How can a small protein grip a surface that mixes charged side chains with exposed backbone? That is the problem posed by this site on 6,7-dimethyl-8-ribityllumazine synthase from Beijerinckia indica subsp. indica, where a helix lies beside a strand and polar groups need new partners as water is displaced.

The target sequence: MAEPRRALAQMDDARISVGNARFLIIEAPYYEDIAAQLRAGAEAALTRAQARFDVVSVPGALEIPIALAIALDRAPALYQGAIALGCIIRGETYHFEIVANESARALTQLVVERKLPFGNGILTVETETQALERASVESGDKGGDAARAALALYRFSQEFGQVVEQAQIQAQRPVLTSGAR

The starting minibinder, 72 residues long: SQEEEDDKIIEALQEELPDKGIFPESLYVDEDGKKATKEKGDVFFRAKTKSKFGRRAFLEIKDLIAYIKELQ

Modelled complex:
Amino acid sequence: MAEPRRALAQMDDARISVGNARFLIIEAPYYEDIAAQLRAGAEAALTRAQARFDVVSVPGALEIPIALAIALDRAPALYQGAIALGCIIRGETYHFEIVANESARALTQLVVERKLPFGNGILTVETETQALERASVESGDKGGDAARAALALYRFSQEFGQVVEQAQIQAQRPVLTSGAR
Amino acid sequence: SQEEEDDKIIEALQEELPDKGIFPESLYVDEDGKKATKEKGDVFFRAKTKSKFGRRAFLEIKDLIAYIKELQ
């Protein structure tokens, strides 16, 4: 007799759950239909992990690094990871290259400095059609990919900590003089 | 079945709670964490509110109900 799907999901989710970890989604929802797809994908991925999360919005991609810095300073222990969501379209964004490059550089510098599990879901594309294809939960699902990246880094941090703890326990054992010499 | 009971409970909550600004829902997600249909995904229960803070989903509908009680 096959197990019910619900029972299997509960068993699998217990092994993949991130416990009480909370993630911050910072979005720049300038293109509303694209933003909705990115957000839906990110939320589905976080839901699978049973993560807690908050969603905040900023006007544009350049504001995302600043908003994350403010959130980390104001609530230094609240979030175990973050996800940036946005869309920059070359033909519709004045100074496209500045916005794309400076937002990515600032985000990377911040999250490496803070050692924050992070996923970048800011699309940089030539056309709206490309953006929709990448954002759509039924196709590219780049919002979901960003959330999965943040989750993977969080799990890495947790699993790596367990490895370090086990090594420290072994290193605390006395070194007895029973060795040669 | 438990699935039929949960469906009836979520539908009743969806009829009662929106007047209070609480929007319960079922969300189906596959093994890879992608949004899925009822036939292909595992079910999770959540309640959206007008607040952008404090979102989470639950495996068990009883935990959703407990969460909703704390919102009120």
């Amino acid at each position: 007799m096959a197990e019910p799907r619900r029972a299997l999901a509960q068993m699998d989710d217990a092994r993949i759950s991130v416990g009480n970890a909370r993630f911050l989604i910072i979005e720049a929802p300038y293109y509303e239909d694209i933003a909705a797809q990115l957000r839906a994908g990110a939320e589905a991925a976080l839901t699978r992990a049973q993560a807690r999360f908050d969603v905040v919005s900023v006007p544009g991609a350049l504001e995302i690094p600043i908003a994350l810095a403010i959130a980390l300073d104001r609530a230094p222990a609240l979030y175990q990871g973050a996800i940036a969501l946005g869309c920059i379209i070359r033909g519709e964004t004045y100074h496209f290259e500045i916005v794309a490059n400076e937002s990515a550089r600032a985000l990377t510098q911040l999250v490496v400095e803070r050692k924050l599990p992070f996923g970048n879901g800011i699309l940089t594309v030539e056309t709206e059609t490309q953006a929709l294809e990448r954002a759509s939960v039924e196709s590219g699902d780049k919002g979901g990919d960003a959330a999965r990246a943040a989750l993977a880094l969080y799990r890495f941090s947790q699993e790596f900590g367990q490895v370090v703890e086990q090594a420290q326990i072994q290193a605390q054992r006395p070194v007895l003089t029973s060795g040669a010499r | 079945s438990q699935e039929e009971e949960d469906d009836k409970i979520i539908e009743a909550l969806q009829e009662e709670l929106p007047d209070k600004g609480i929007f319960p829902e079922s969300l189906y997600v596959d093994e890879d964490g992608k949004k899925a249909t009822k036939e292909k995904g595992d079910v999770f229960f959540r309640a959206k509110t007008k607040s952008k803070f404090g979102r989470r989903a639950f495996l068990e509908i009883k935990d959703l109900i407990a969460y909703i009680k704390e919102l009120q």

Every structure and binding outcome here is computed by a predictive model rather than measured. Each mutant is made from the running best, initially the starting design.

## Mutant 1: E31D, A57Q

Problem: Would one expect E31D with A57Q to bind less well than the start?

Solution: Yes, weaker binding is predicted. Binder Glu31 grazes target Arg48, and binder Ala57 rests against target Thr47. Glutamine may crowd that spot, but the mutant has no reliable pose to confirm it.

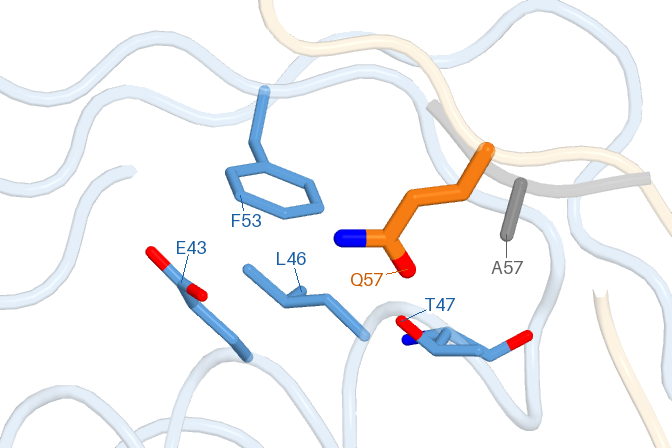
A57Q overlaid on the earlier pose near target Glu43, Thr47 and Phe53, with the old side chain gray, the new one orange and target residues blue. The close-ups each come from a single predicted structure, whose polar contacts are dashed; a bond that most other predictions lack is treated as absent in the text.

## Mutant 2: D6Q, F53V

Problem: Do D6Q and F53V make a better or a worse binder?

Solution: A worse one, by prediction. Binder Asp6 has no lasting target contact, while binder Phe53 lies against target Asp54 and Val56. Valine may cover less of that patch, though its placement is uncertain.

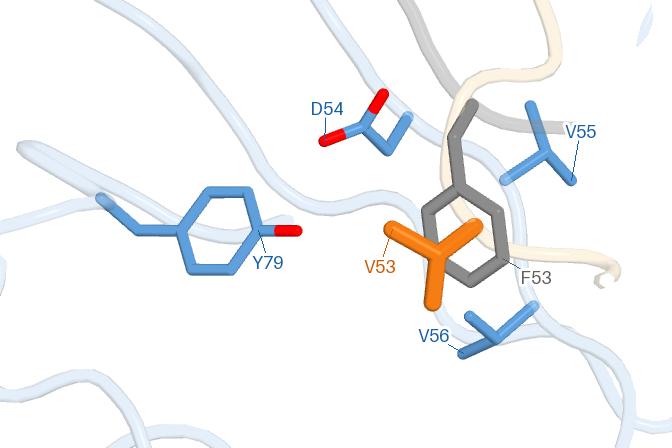
F53V beside target Asp54, Val56 and Tyr79.

## Mutant 3: D6Y, V43A

Problem: Could D6Y with V43A weaken the interaction?

Solution: Yes, it is predicted to. Neither original residue, in the binder's first helix and second strand, steadily touches the target, so contacts don't explain the loss.

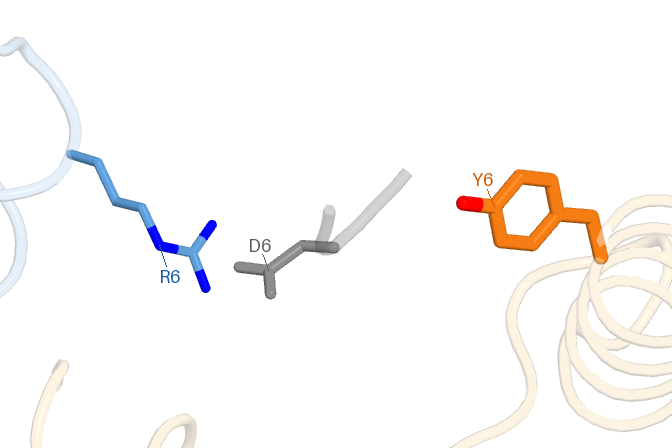
D6Y overlaid on the earlier pose near target Arg6.

## Mutant 4: D30T, D42E, L59K

Problem: With D30T, D42E and L59K, does the binder become less sticky?

Solution: Yes, less sticky in the model, with no dependable pose. Binder Asp30 and Leu59 only brush the target, but binder Asp42 forms a salt bridge with target Arg48, which longer glutamate might distort.

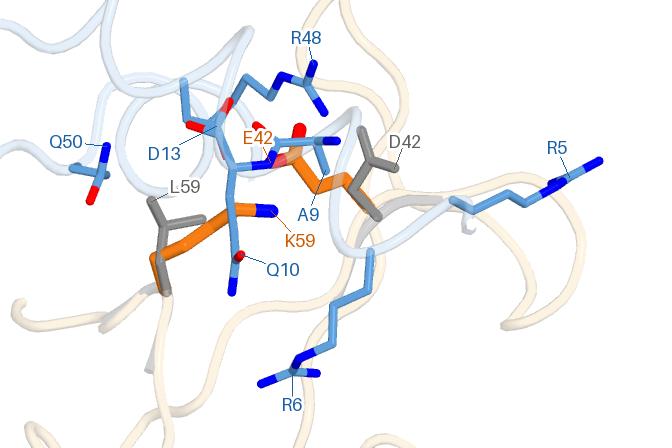
L59K and D42E overlaid on the earlier pose near target Arg48 and Gln50.

## Mutant 5: R56L, E60R

Problem: Does the R56L, E60R mutant hold on as well as before?

Solution: No, its predicted hold is weaker. Binder Glu60 makes no steady contact, while binder Arg56 leans on target Arg52 despite their like charges. Removing that repulsion sounds helpful, and the unresolved pose leaves the loss unexplained.

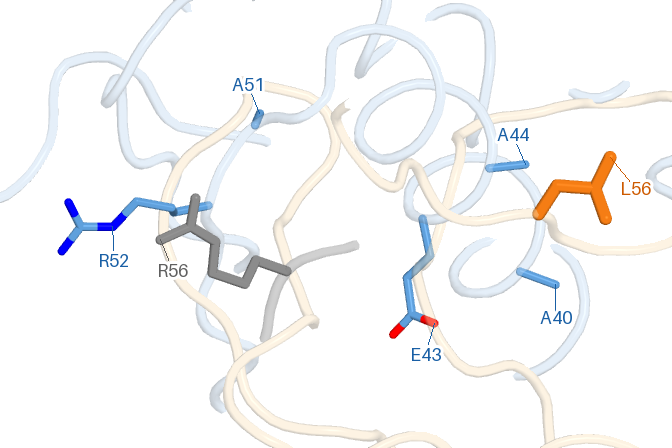
R56L overlaid on the earlier pose near target Ala51 and Arg52.

## Mutant 6: E39A, F53H, R56V

Problem: How would E39A, F53H and R56V change the interaction?

Solution: They are predicted to weaken it. Binder Glu39 has no regular partner, but binder Phe53 and Arg56 both lie against the target strand. Poorer packing there is plausible, though the mutant cannot be placed reliably.

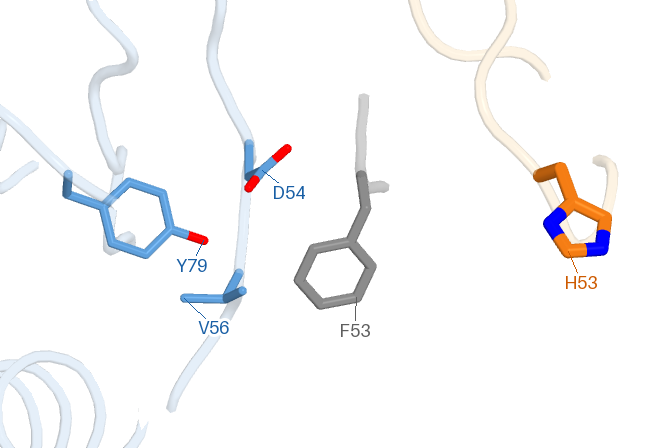
F53H overlaid on the earlier pose near target Asp54, Val56 and Tyr79.

## Mutant 7: G41W, D42M, R56Y

Problem: Would one anticipate weaker binding from G41W, D42M and R56Y?

Solution: Yes, weaker binding is expected, and the pose is uncertain. Methionine cannot keep binder Asp42's salt bridge to target Arg48. Tyrosine facing target Arg52, or tryptophan replacing a noncontacting loop glycine, could also contribute.

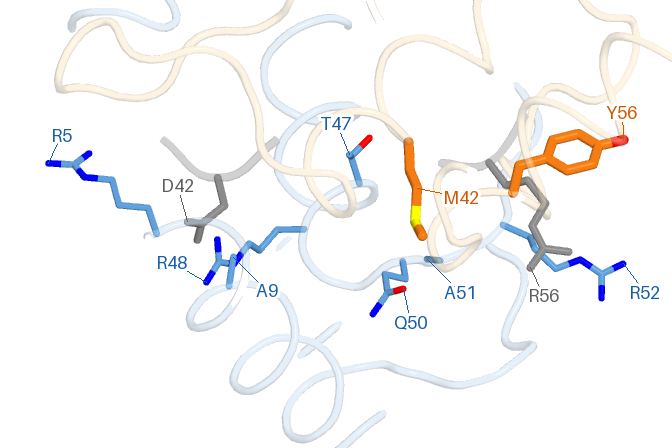
R56Y and D42M overlaid on the earlier pose near target Arg48 and Arg52.

## Mutant 8: L27A, L59K

Problem: Do L27A and L59K make the binder better or worse?

Solution: Far better, by prediction, and this becomes the running best. Binder Ala27 only skims target Thr47, where leucine pressed against it, and binder Lys59 gains a backbone hydrogen bond to target Gln50.

Elsewhere, binder Arg46 trades its salt bridge with target Glu43 for a hydrogen bond to target Thr47, and binder Arg56 gains hydrogen bonds to target Gly19 and Asn20. The smaller alanine may let the sheet settle differently. L59K also appears in mutant 4, so its company seems to matter.

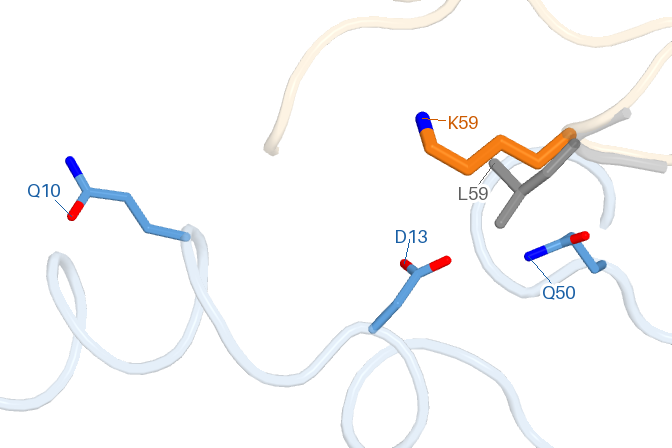
L59K beside target Gln10, Asp13 and Gln50.

## Mutant 9: F53M, A57L

Problem: Could F53M with A57L weaken the interaction?

Solution: Yes, the predicted loss is large. The binder gives up its ring against target Asp54 and Val56 and adds bulk where it meets target Thr47. Without a trustworthy pose, either could be responsible.

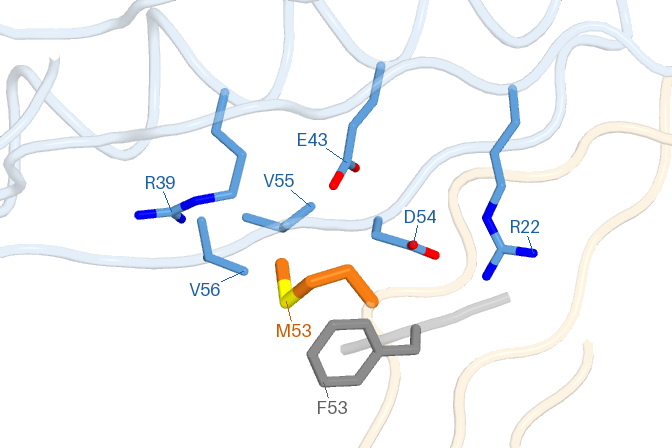
F53M overlaid on the earlier pose near target Asp54 and Val56.

## Mutant 10: K34Y, A57Y

Problem: Is the binder less sticky with K34Y and A57Y?

Solution: Yes, far less in the model, which finds no clear pose. Binder Lys34 lies against target Arg148 and binder Ala57 against target Thr47. Another loss with a larger residue 57 suggests limited room, though that change is never isolated.

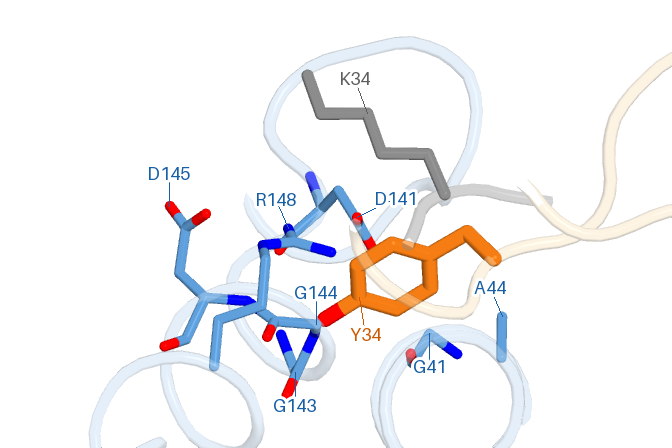
K34Y overlaid on the earlier pose near target Asp141 and Arg148.

## Mutant 11: K34R, R55N, R56Q

Problem: Does the binder hold on as well with K34R, R55N and R56Q?

Solution: Yes, and its predicted hold is far better, so all three join the running best. Binder Arg34 hydrogen bonds to the backbone of target Val137 and Ser139 and touches target Asp141, despite sitting near positive target Arg148. Binder Lys35 now meets target Val137.

Binder Asn55 gives up the salt bridge to target Glu43 but keeps its backbone pairing with target Phe53 and adds a hydrogen bond there. Binder Gln56 loses the bonds to target Gly19 and Asn20 yet stays against target Arg52, now without repulsion. Better bonding to target backbone and less charge conflict may both help.

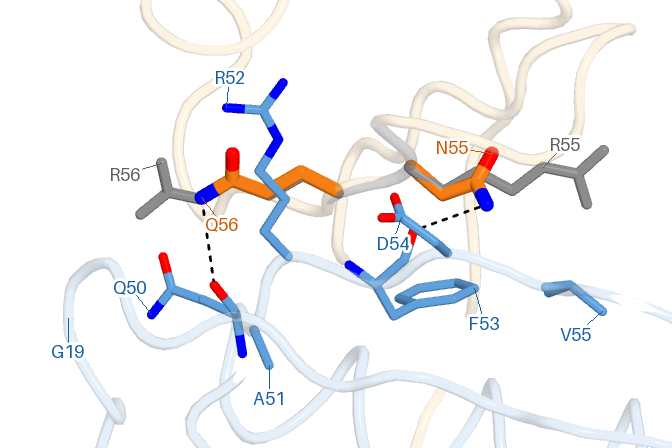
R56Q and R55N beside target Gln50, Arg52 and Phe53.

## Mutant 12: A27L, F44Q

Problem: How would A27L and F44Q change the interaction?

Solution: They are predicted to weaken it greatly, leaving the pose undefined. Binder Phe44 spans target Thr47, Arg48 and Gln50, a surface glutamine probably covers poorly. Restoring leucine beside target Thr47 may add to the cost.

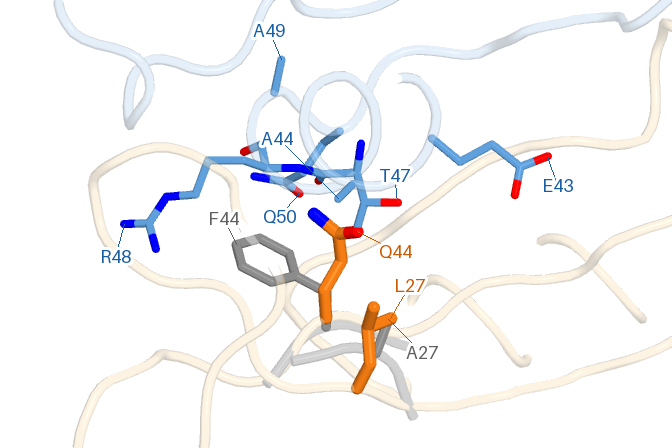
F44Q and A27L overlaid on the earlier pose near target Thr47, Arg48 and Gln50.

## Mutant 13: R34K, G54A, N55R

Problem: Would one expect R34K, G54A and N55R to bind less well than the running best?

Solution: Yes, far weaker binding is predicted, with no settled pose. The two reversions remove side chains that hydrogen bond to target backbone. Alanine might also strain the loop where binder Gly54's backbone bonds to target Asp54.

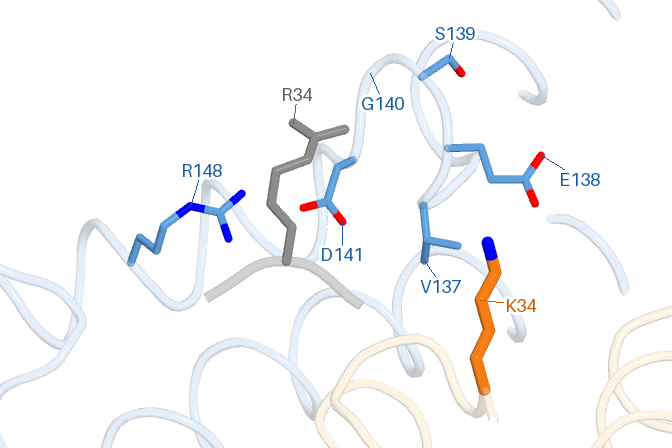
R34K overlaid on the earlier pose near target Val137, Ser139 and Asp141.

## Mutant 14: G33Y, D42Q

Problem: Is the binder better or worse with G33Y and D42Q?

Solution: Far worse, by prediction. Binder Gly33's backbone bonds to target Ala45 and Arg148, a close approach tyrosine may block. Glutamine also removes the charge paired with target Arg48. The mutant's own contacts are uncertain.

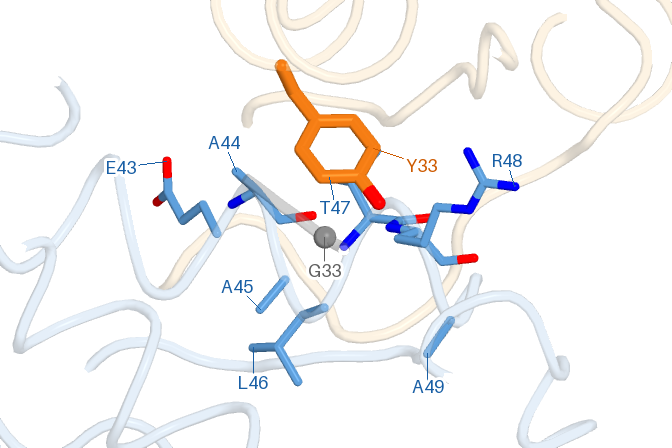
G33Y overlaid on the earlier pose near target Ala44, Ala45 and Arg48.

## Mutant 15: R46Y, F53Y

Problem: Could R46Y with F53Y weaken the interaction?

Solution: Yes, sharply, in the model. Binder Tyr46 loses arginine's hydrogen bond to target Thr47, and binder Tyr53 still touches target Asp54 but no longer Val56. Hydrogen bonds from binder Gln56 and Lys59 to target Gln50 also vanish, suggesting a wider shift.

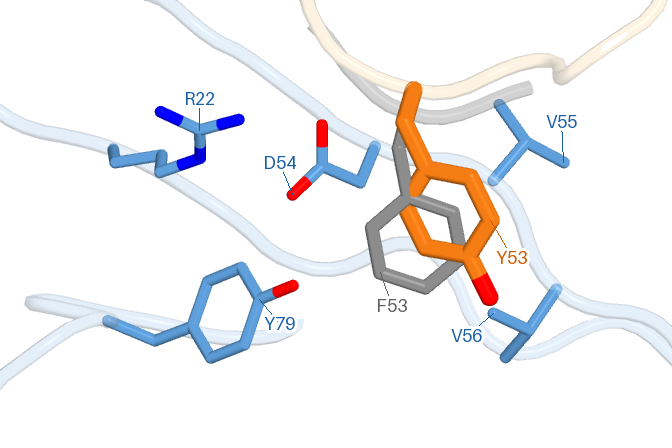
F53Y beside target Asp54, Val56 and Tyr79.

## Mutant 16: D32G, G33D, Q56H

Problem: Do D32G, G33D and Q56H leave the binder less sticky?

Solution: Yes, much less, by prediction, and no pose is convincing. Binder Asp32 only grazes target Arg148, while binder Gln56 contacts target Gln50 and Arg52. Giving binder Gly33 a side chain is again a suspect.

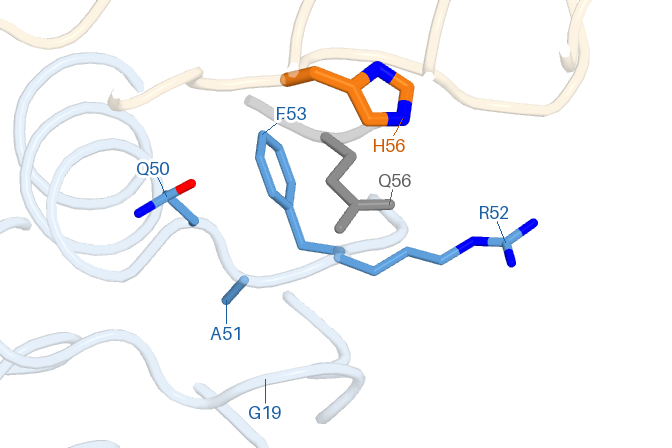
Q56H overlaid on the earlier pose near target Gln50 and Arg52.

## Mutant 17: F44Q, Y67K

Problem: Does the F44Q, Y67K mutant keep its hold?

Solution: No, its predicted hold is far weaker and its placement unclear. Binder Tyr67 hardly reaches target Arg52, so losing binder Phe44's ring against the target helix seems the likelier cause, echoing mutant 12.

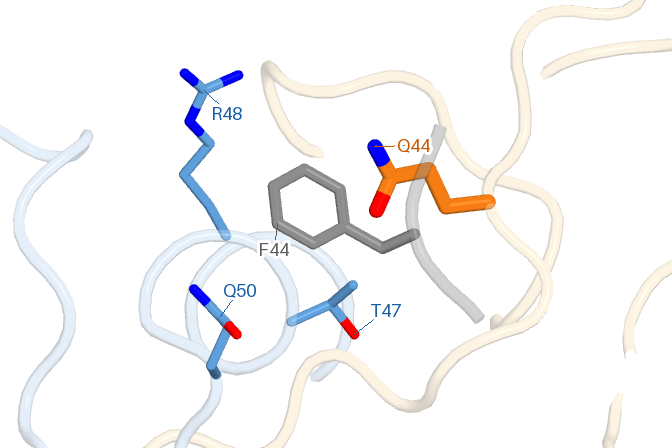
F44Q overlaid on the earlier pose near target Thr47, Arg48 and Gln50.

## Mutant 18: R46V, K52R

Problem: How would R46V and K52R change the interaction?

Solution: They are predicted to strengthen it, and both are kept. Binder Val46 nestles against target Thr47 in place of a hydrogen bond. Binder Arg52 retains backbone pairing with target Val55 and adds a salt bridge to target Glu27 and a hydrogen bond to target Ser57, despite nearby target Arg39.

Binder Ala57 now touches target Gln50 and pairs backbones with target Ala51, while binder Gln56 loses its bond to target Gln50. Either substitution could drive the gain.

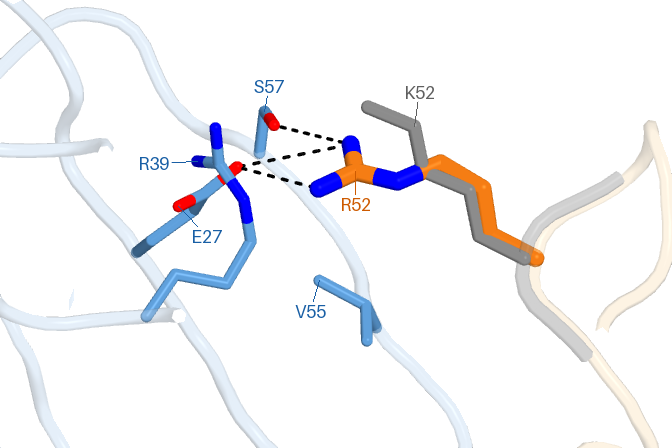
K52R beside target Glu27, Arg39, Val55 and Ser57.

## What this target wants

Mutant 18 is the overall best, predicted to bind far better than the start. It carries L27A, K34R, R46V, K52R, R55N, R56Q and L59K.

Its sequence: SQEEEDDKIIEALQEELPDKGIFPESAYVDEDGRKATKEKGDVFFVAKTKSRFGNQAFKEIKDLIAYIKELQ

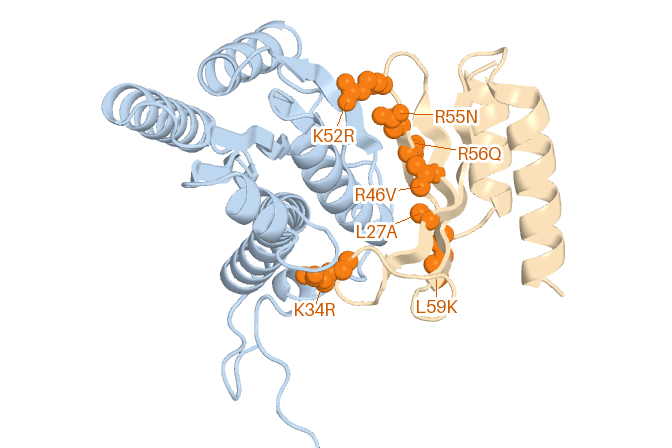
The final complex, with the target pale blue, the binder pale orange and side chains that differ from the start as orange spheres.

Because substitutions come in groups, preferences at single positions are inferences. Along the target helix, the predictions favor small binder residues at Ala27, Gly33 and Ala57, nonpolar cover from binder Val29, Phe44 and Val46, and binder Asp42 opposite target Arg48.

Along the target strand, they favor backbone pairing through binder Arg52 and Asn55, with binder Phe53 against target Val56 and neutral binder Gln56 beside target Arg52. At the edges, binder Arg34 and Arg52 reach target Asp141 and Glu27, respectively. The predictions argue against adding bulk at the small positions, replacing either interface phenylalanine, or disturbing the salt bridge to target Arg48.